# Substitutions in a minibinder against a LAGLIDADG homing endonuclease domain

The target was a homing endonuclease LAGLIDADG domain-containing protein from Basidiomycota. The modelled binding site spanned one face of a helix, neighbouring strands and the surrounding loops, and it presented a mixture of nonpolar, polar and charged side chains.

Target sequence: MKNINTNIFHPPWVVGFIDGEGTFFIGLNPNKTMALGVQVQLQFSVTQHIRDVMLMNNLVNFFNAGYIAPDGTSKVQFRMRDFGQLENNLFPLLDQYPLMTQKRLDAEAFRKVHSMMKQGLHLTSTGLDEIRAIKSTMNRARMTGYKKS

The starting design was a minibinder of 93 residues that met this site with four strands and adjoining loops.

Starting sequence: MSKAKRKPKKALEKAKKKLSPDVAAEVKKLIAKVEASDDDLDDVNVEVVKDDDGNDVYIFNFSPDGGIDDPNLVLIVTVSGDDVTIFGHKLIR

In silico complex, binder last:
Amino acid sequence: MKNINTNIFHPPWVVGFIDGEGTFFIGLNPNKTMALGVQVQLQFSVTQHIRDVMLMNNLVNFFNAGYIAPDGTSKVQFRMRDFGQLENNLFPLLDQYPLMTQKRLDAEAFRKVHSMMKQGLHLTSTGLDEIRAIKSTMNRARMTGYKKS
Amino acid sequence: MSKAKRKPKKALEKAKKKLSPDVAAEVKKLIAKVEASDDDLDDVNVEVVKDDDGNDVYIFNFSPDGGIDDPNLVLIVTVSGDDVTIFGHKLIR
Repeated sequence: MKNINTNIFHPPWVVGFIDGEGTFFIGLNPNKTMALGVQVQLQFSVTQHIRDVMLMNNLVNFFNAGYIAPDGTSKVQFRMRDFGQLENNLFPLLDQYPLMTQKRLDAEAFRKVHSMMKQGLHLTSTGLDEIRAIKSTMNRARMTGYKKS
Repeated sequence: MSKAKRKPKKALEKAKKKLSPDVAAEVKKLIAKVEASDDDLDDVNVEVVKDDDGNDVYIFNFSPDGGIDDPNLVLIVTVSGDDVTIFGHKLIR
């Protein structure tokens, strides 16, 4: 599995990188096939300039999860959206090596929504309203004053 | 349209000669899927980004099981003239 990359990331170094460059996003996407008309989608991501695309590939190798997509003209993004990958490959890392900045609060909100979704609460009007409230506190910070990085 | 990414086919064909048999088999499936379907983009995502020198960098996320969020192959292919550089990894699930 690691036959092409001899540089193994130290887990605390990855967590430090996430602390600086990671984004936890709760998507509320219109979807008429849903009873409440809204699909909740979770995305963890890291964005870098294309010159650092090797770092993004190394994140795929490190997590054994996620994928790479464009993020604008000359940037690329590591993305993890799969519900199981978030639970099995991301959250255990953050349990062992907690984030240290305001990003920890975003990660905690993100995990709370993931936990609510495991219980099916996103399929109830009350639960979805709570998810909207959670998103509005973190989403507002990213949407109104978010620095591009 | 997905068809705006037709240049990736030639890059993939050049690249597959440098791949392990397992990765080459997946690249062959990727080429065949890109050629055969206008409507089946959920199984493969092919994107292009320009680097600082203006070269095309192709990003391939292949998931033959139908989910683009859980690929079993991620390839990054850079084409500069006749040179093809492959940087990527097969994910084992």

All structures and binding outcomes were computed predictions, not measurements. Each candidate was made from the running best, initially the starting design, and compared with it. Substitutions always refer to the binder.

## 1. Asn61 to His and Phe87 to Tyr

Next to the running best, the candidate with Asn61 to His and Phe87 to Tyr was predicted to bind the target worse. On the binder's second strand, Asn61 had rested against target Tyr67 and hydrogen bonded to the backbone of target Ile68. On its fourth strand, Phe87 had lain against Met54 and Asn57 of the target helix. No reliable binding arrangement emerged for the candidate, so its new contacts were unknown. Either the larger histidine or the added tyrosine hydroxyl could have been responsible, and neither was kept.

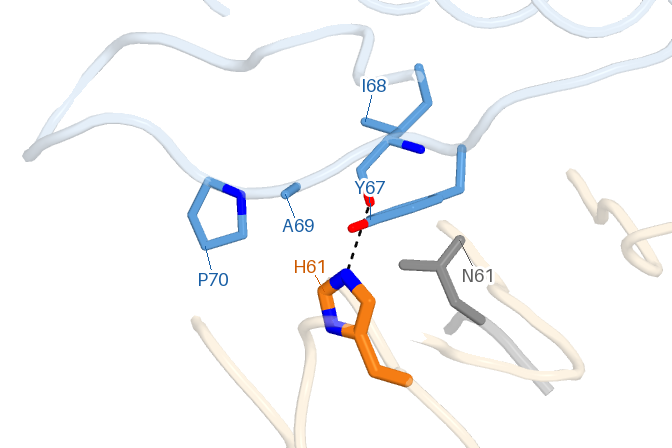
Binder Asn61 to His beside target Tyr67, Ile68, Ala69 and Pro70, with the old side chain in gray, the new one in orange and the target residues in blue. Here and below, any dashes link polar atoms that lie close in one sampled model; the text goes by what most predictions agree on, which may be fewer bonds.

## 2. Phe87 to Ile and Leu91 to Asp

Introducing Phe87 to Ile and Leu91 to Asp lowered the binder's predicted affinity. Both positions lay on the fourth strand, where Leu91 had only grazed target Val60, Asn64 and Gly66. Isoleucine replaced a flat ring with a side chain branched near the backbone, and aspartate put a charge beside an uncharged patch. The complex could not be modelled with confidence, and the two effects could not be separated. The starting design remained the running best.

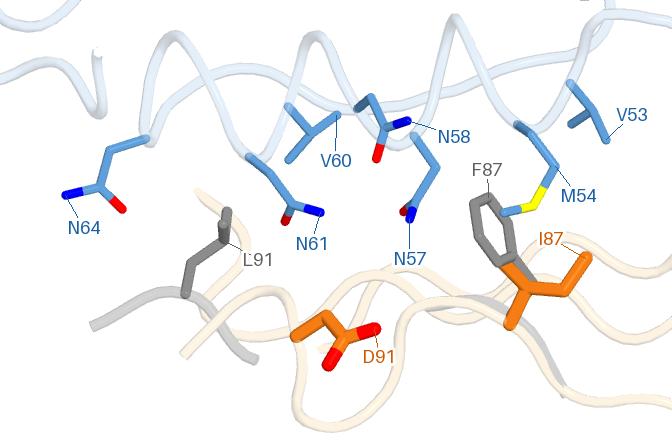
Binder Phe87 to Ile and Leu91 to Asp, with target Val53, Met54, Asn57, Val60, Asn61 and Asn64.

## 3. Phe87 to Leu

Once Phe87 to Leu was made, the modelled interaction was greatly strengthened. Whereas the phenylalanine had pressed against target Met54 and Asn57, the leucine only brushed target Val53 and Met54. Further along the fourth strand, binder Lys90 gained contact with target Asn61, while in a loop binder Asp70 lost its hydrogen bond to target Gln85.

Because lighter contact accompanied a better result, the ring may have crowded the helix and kept the strand from settling. The earlier isoleucine was as small as leucine, but it differed in shape and had come with a second substitution. Leu87 was carried forward.

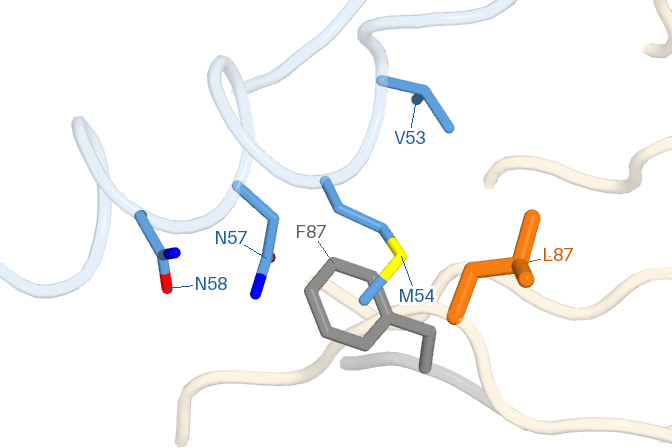
Binder Phe87 to Leu near target Val53, Met54, Asn57 and Asn58.

## 4. Ile76 to Tyr

When the binder carried Ile76 to Tyr, its predicted affinity fell sharply. From the third strand, Ile76 had touched Val53 and Asn57 on the target helix as well as Ile68 on the adjacent target strand. A compact nonpolar side chain suits such a junction, and a long ring ending in a hydroxyl probably did not fit, although no dependable model of the complex was available to confirm this. Ile76 was retained.

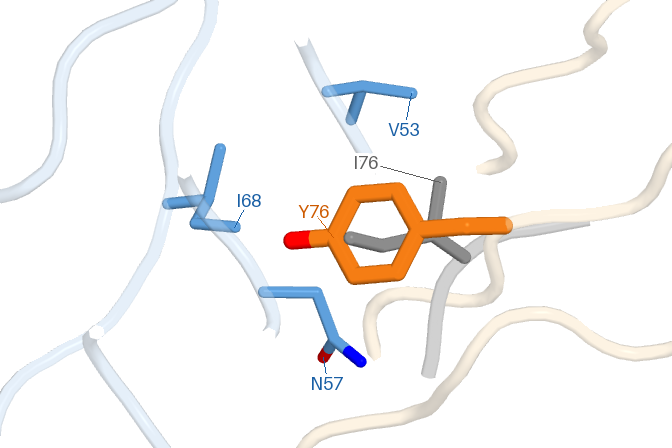
Binder Ile76 to Tyr with target Val53, Asn57 and Ile68.

## 5. Asp52 to Asn

All told, the Asp52 to Asn candidate was predicted to bind far more weakly. Asp52, in a binder loop, had formed a salt bridge with target Arg51, and the candidate could not be placed on the target with confidence. Asparagine has nearly the size and shape of aspartate but no charge, so the result pointed to the negative charge as the useful feature. Asp52 stayed.

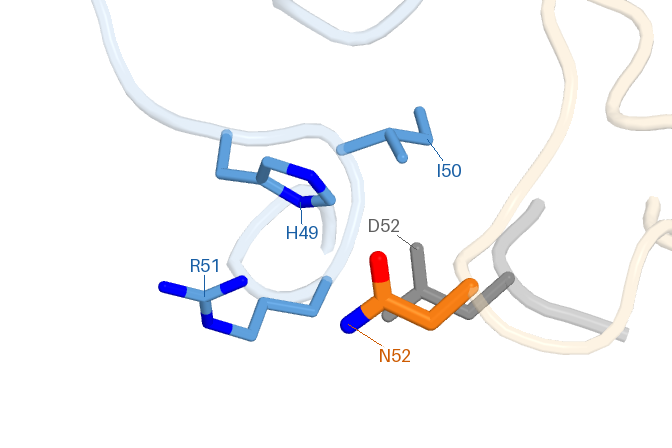
Binder Asp52 to Asn near target His49, Ile50 and Arg51.

## 6. Val49 to Leu and Lys90 to Ser

The combination of Val49 to Leu and Lys90 to Ser was computed to be favorable for binding. On the first strand, Leu49 kept the valine's contacts with target Ile50 and Pro70 and also reached target Val76. On the fourth, Lys90 had leaned on target Val60, Asn61 and Asn64. Ser90 still touched target Val60, but it also hydrogen bonded to target Asn57, including its backbone, and to target Asn61.

Elsewhere, binder Asp70 regained its hydrogen bond to target Gln85 and ceased to pack against target Asp82. Binder Val74 exchanged target Val60 for Ile68, and binder Ile92 picked up target Val60. The gain could have come from leucine's longer nonpolar reach, from pairing a small hydroxyl with the helix's asparagines, or from both. The two substitutions were carried forward together.

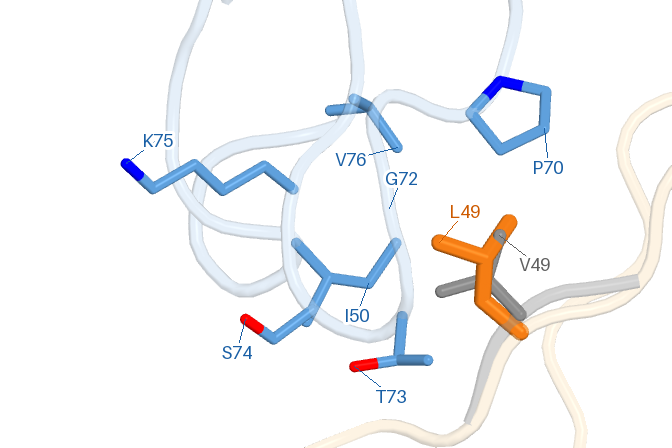
Binder Val49 to Leu with target Ile50, Pro70 and the stretch from Gly72 to Val76.

## 7. Glu47 to Met

Compared with the running best, the Glu47 to Met candidate was predicted to bind worse. Both side chains extended from the first strand onto target Pro70, so the contacts did not explain the difference. A more hydrophobic partner for the proline brought no advantage here, and Glu47 was kept.

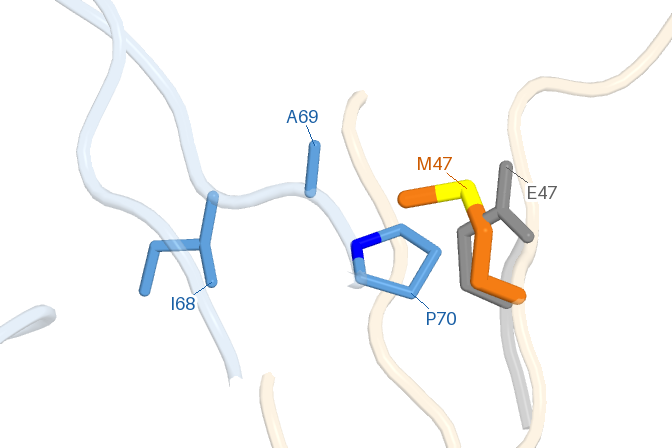
Binder Glu47 to Met beside target Ile68, Ala69 and Pro70.

## 8. Asn61 to Phe

Introducing Asn61 to Phe into the binder greatly lowered its predicted affinity. The phenylalanine lay against target Ala69, giving up the asparagine's contact with target Tyr67 and its hydrogen bond to the backbone of target Ile68. Binder Asp69 also lost its hydrogen bond to target Tyr67 and its packing against that residue and target Arg81.

A phenyl ring cannot replace an amide as a partner for backbone polar groups. The position appeared to need a small polar side chain, a reading compatible with the earlier histidine candidate. Binder Asn61 was retained.

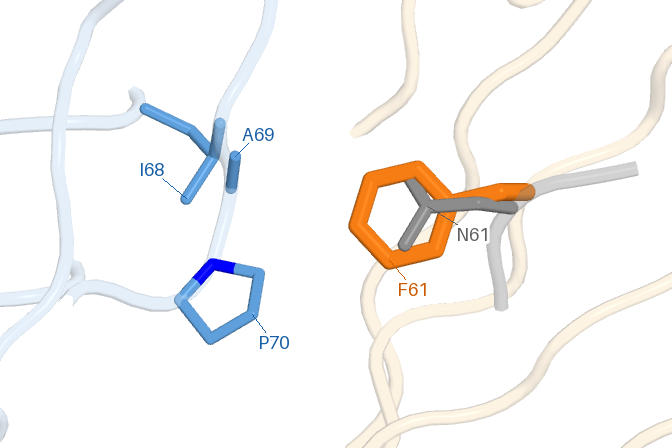
Binder Asn61 to Phe near target Ile68, Ala69 and Pro70, with the old binder superimposed on the new pose.

## 9. Asp52 to Leu and Val74 to Met

Once Asp52 to Leu and Val74 to Met were made, the modelled interaction was undermined. Leu52 made only glancing contact with target Arg51 in place of the salt bridge. On the third strand, Met74 kept the valine's contact with target Ile68 and spread onto target Asn57, Val60 and Tyr67. Among other shifts, binder Ile76 lost contact with target Asn57, and binder Asp70 lost its hydrogen bond to target Gln85.

The missing charge was a plausible cause, given the result for Asp52 to Asn, but the methionine's own effect was not isolated. Neither substitution was adopted.

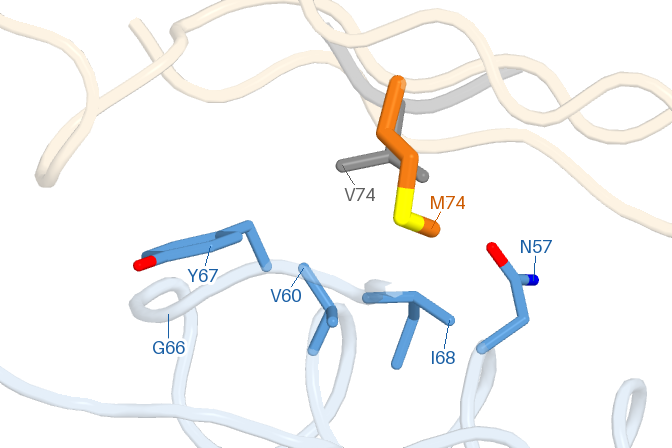
Binder Val74 to Met with target Asn57, Val60, Gly66, Tyr67 and Ile68.

## 10. Lys50 to Met and Leu91 to Lys

With Lys50 to Met and Leu91 to Lys in the binder, predicted affinity fell steeply. Both original residues had been peripheral. On the first strand, Met50 skimmed target Ile50 and Thr73 as the lysine had, along with target Ser74. On the fourth, Lys91 found no lasting partner, whereas the leucine had lightly touched target Asn61 and Asn64.

The binder also shifted on the target. Its Leu49 gained target Thr73 and Ser74, and its Asp52 hydrogen bonded to target His49, but its Ile59 left target Ile68 and its Asp69 left target Tyr67. This loosening along the target strand may have explained the decline, though the responsible substitution was unclear. Both were discarded.

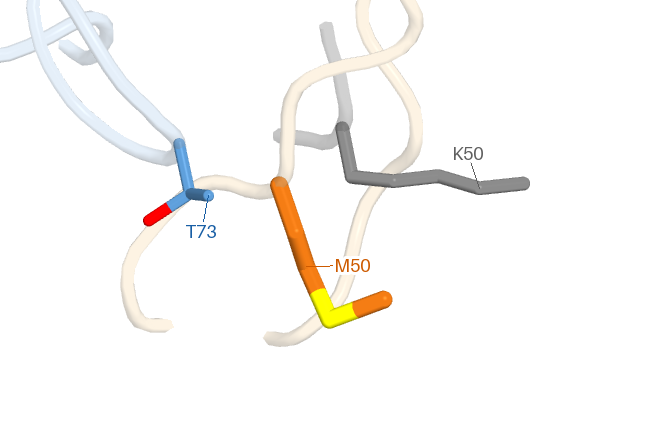
Binder Lys50 to Met near target Thr73.

## 11. Glu47 to Trp and Leu87 to Tyr

Overall, the candidate with Glu47 to Trp and Leu87 to Tyr was predicted to bind much more weakly. Trp47 rested on target Pro70 as the glutamate had. Tyr87 pressed against target Met54, replacing the leucine's light touch on target Val53 and Met54. The result fitted the idea that a ring at binder position 87 crowded the helix. However, replacing Glu47 had already been unfavorable on its own, so either change could have contributed. The running best was unchanged.

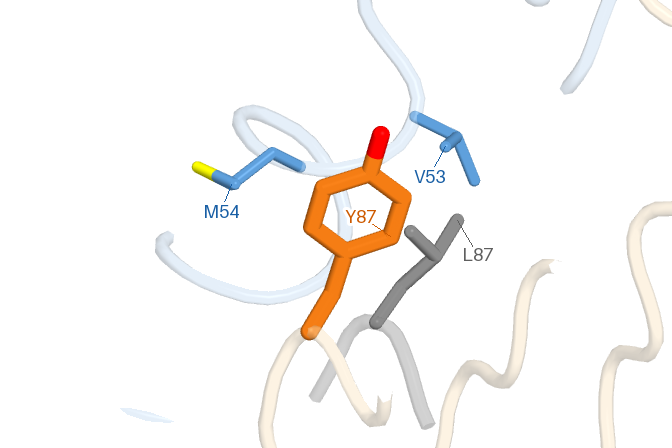
Binder Leu87 to Tyr beside target Val53 and Met54.

## 12. Asp70 to Lys

For Asp70 to Lys, the computed effect on binding was favorable. In its binder loop, Asp70 had hydrogen bonded to target Gln85 but had also sat close to the negatively charged target Asp82. Lys70 lay against that aspartate and did not keep the hydrogen bond. No salt bridge was seen, yet replacing a repelling charge with a complementary one probably outweighed the lost bond. Lys70 was carried forward.

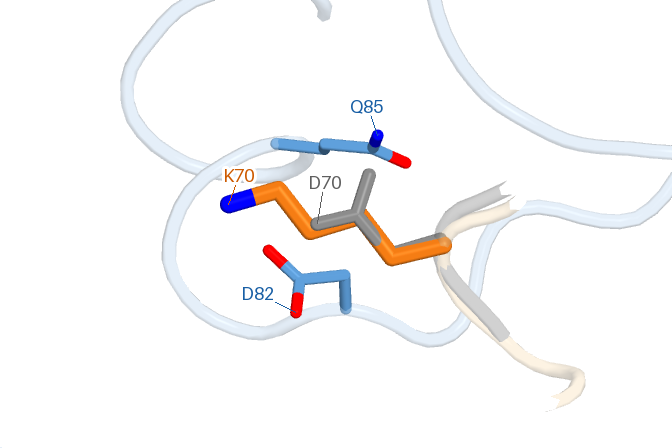
Binder Asp70 to Lys with target Asp82 and Gln85.

## 13. Ser90 to Thr and Arg93 to Asp

Next to the running best, the candidate with Ser90 to Thr and Arg93 to Asp was expected to bind worse. Thr90 kept a hydrogen bond to target Asn57 and contact with target Val60, but it touched target Asn61 without bonding to it. The neighbouring binder His89 lost its backbone hydrogen bonds to both asparagines. At the binder's C terminus, Asp93 preserved the backbone hydrogen bond to target Asn64 and also lay against that residue.

Threonine's extra methyl group may have disturbed the close polar fit, although an effect of the charge reversal could not be excluded. Added packing by binder Leu49 and Leu87 did not compensate, and neither substitution was kept.

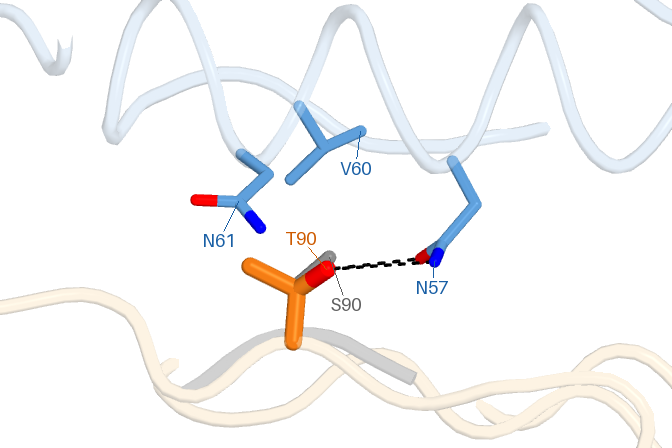
Binder Ser90 to Thr near target Asn57, Val60 and Asn61.

## 14. Lys70 to Gln and Arg93 to Tyr

Introducing Lys70 to Gln and Arg93 to Tyr reduced the predicted affinity. Gln70 stayed against target Asp82 and hydrogen bonded to it, while Tyr93 maintained the backbone hydrogen bond to target Asn64. Binder Leu49 gained contact with target Ile50 and Val76, but binder Ile76 lost target Ile68. A neutral amide may have suited the target aspartate less well than lysine did, but both substitutions removed a positive charge and their effects were not separated. Lys70 and Arg93 remained.

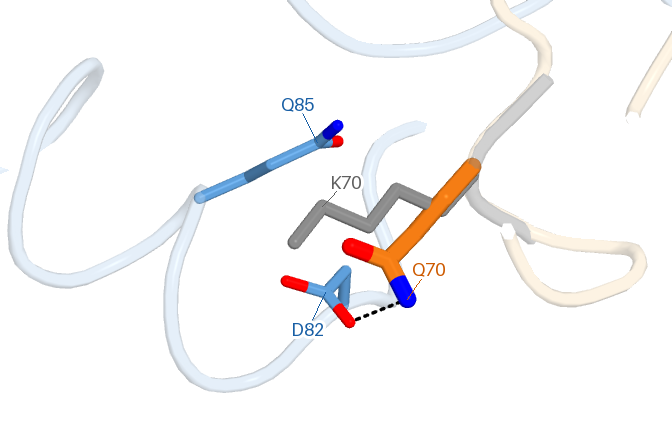
Binder Lys70 to Gln with target Asp82 and Gln85.

## 15. Val57 to Leu and Asp69 to Trp

Once Val57 to Leu and Asp69 to Trp were made, the modelled interaction stayed about as strong as in the running best. On the second strand, Leu57 touched target Ile50 just as the valine had. In the loop, Asp69 had hydrogen bonded to target Tyr67 and contacted target Arg81, whereas Trp69 lay across target Gln41, Tyr67 and Arg81 without that bond. Binder Leu49 gained target Ile50, and binder Val74 lost target Tyr67. Broader packing may have roughly offset the losses. Neither substitution was carried forward.

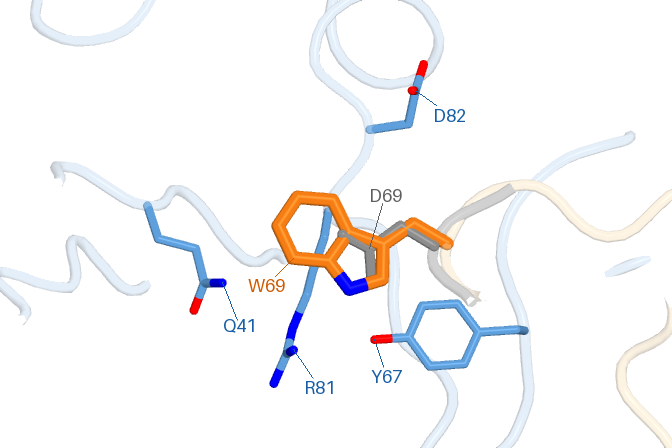
Binder Asp69 to Trp with target Gln41, Tyr67, Arg81 and Asp82.

## The final design and the target's preferences

The best design overall was candidate 12, which carried Val49 to Leu, Asp70 to Lys, Phe87 to Leu and Lys90 to Ser. It was predicted to bind far better than the starting design, and its interface was modelled with confidence.

Final sequence: MSKAKRKPKKALEKAKKKLSPDVAAEVKKLIAKVEASDDDLDDVNVEVLKDDDGNDVYIFNFSPDGGIDKPNLVLIVTVSGDDVTILGHSLIR

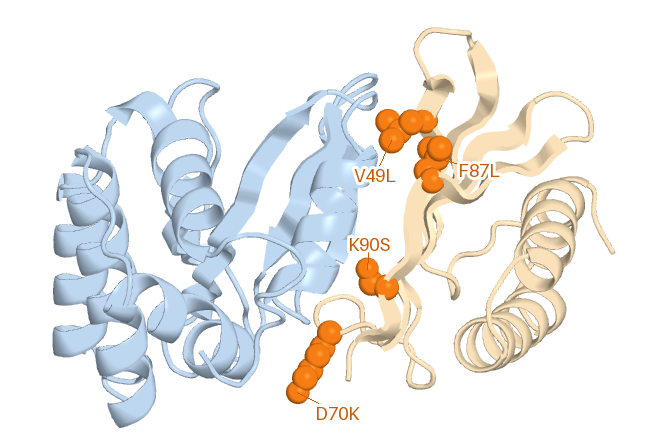
The whole final complex, with the target in pale blue, the binder in pale orange and the side chains that differ from the start as orange spheres.

The predictions favored aliphatic side chains over the target's nonpolar surface. Binder Ile59, Val74 and Ile76 gathered around target Ile68, binder Leu49 and Val57 covered target Pro70 and Ile50, and binder Leu87 and Ile92 met target Val53 and Val60. The clearest gain came from leucine in place of phenylalanine at binder position 87.

Around this core, the predictions favored small hydrogen bonding groups and complementary charges. Binder Asn61 engaged the backbone of target Ile68, while binder Ser90, adopted together with Leu49, joined the binder's His89 backbone in bonding to target Asn57 and Asn61. A negative charge was preferred at binder position 52, facing target Arg51, and a positive one at position 70, facing target Asp82.

The predictions argued against aromatic rings at binder positions 61, 76 and 87, neutralizing binder Asp52, and giving binder Glu47 a hydrophobic replacement. Extra bulk was tolerated at binder positions 57 and 69 together, but it brought no gain. Across the series, matching shape and charge was a better guide to predicted binding than simply enlarging the contact.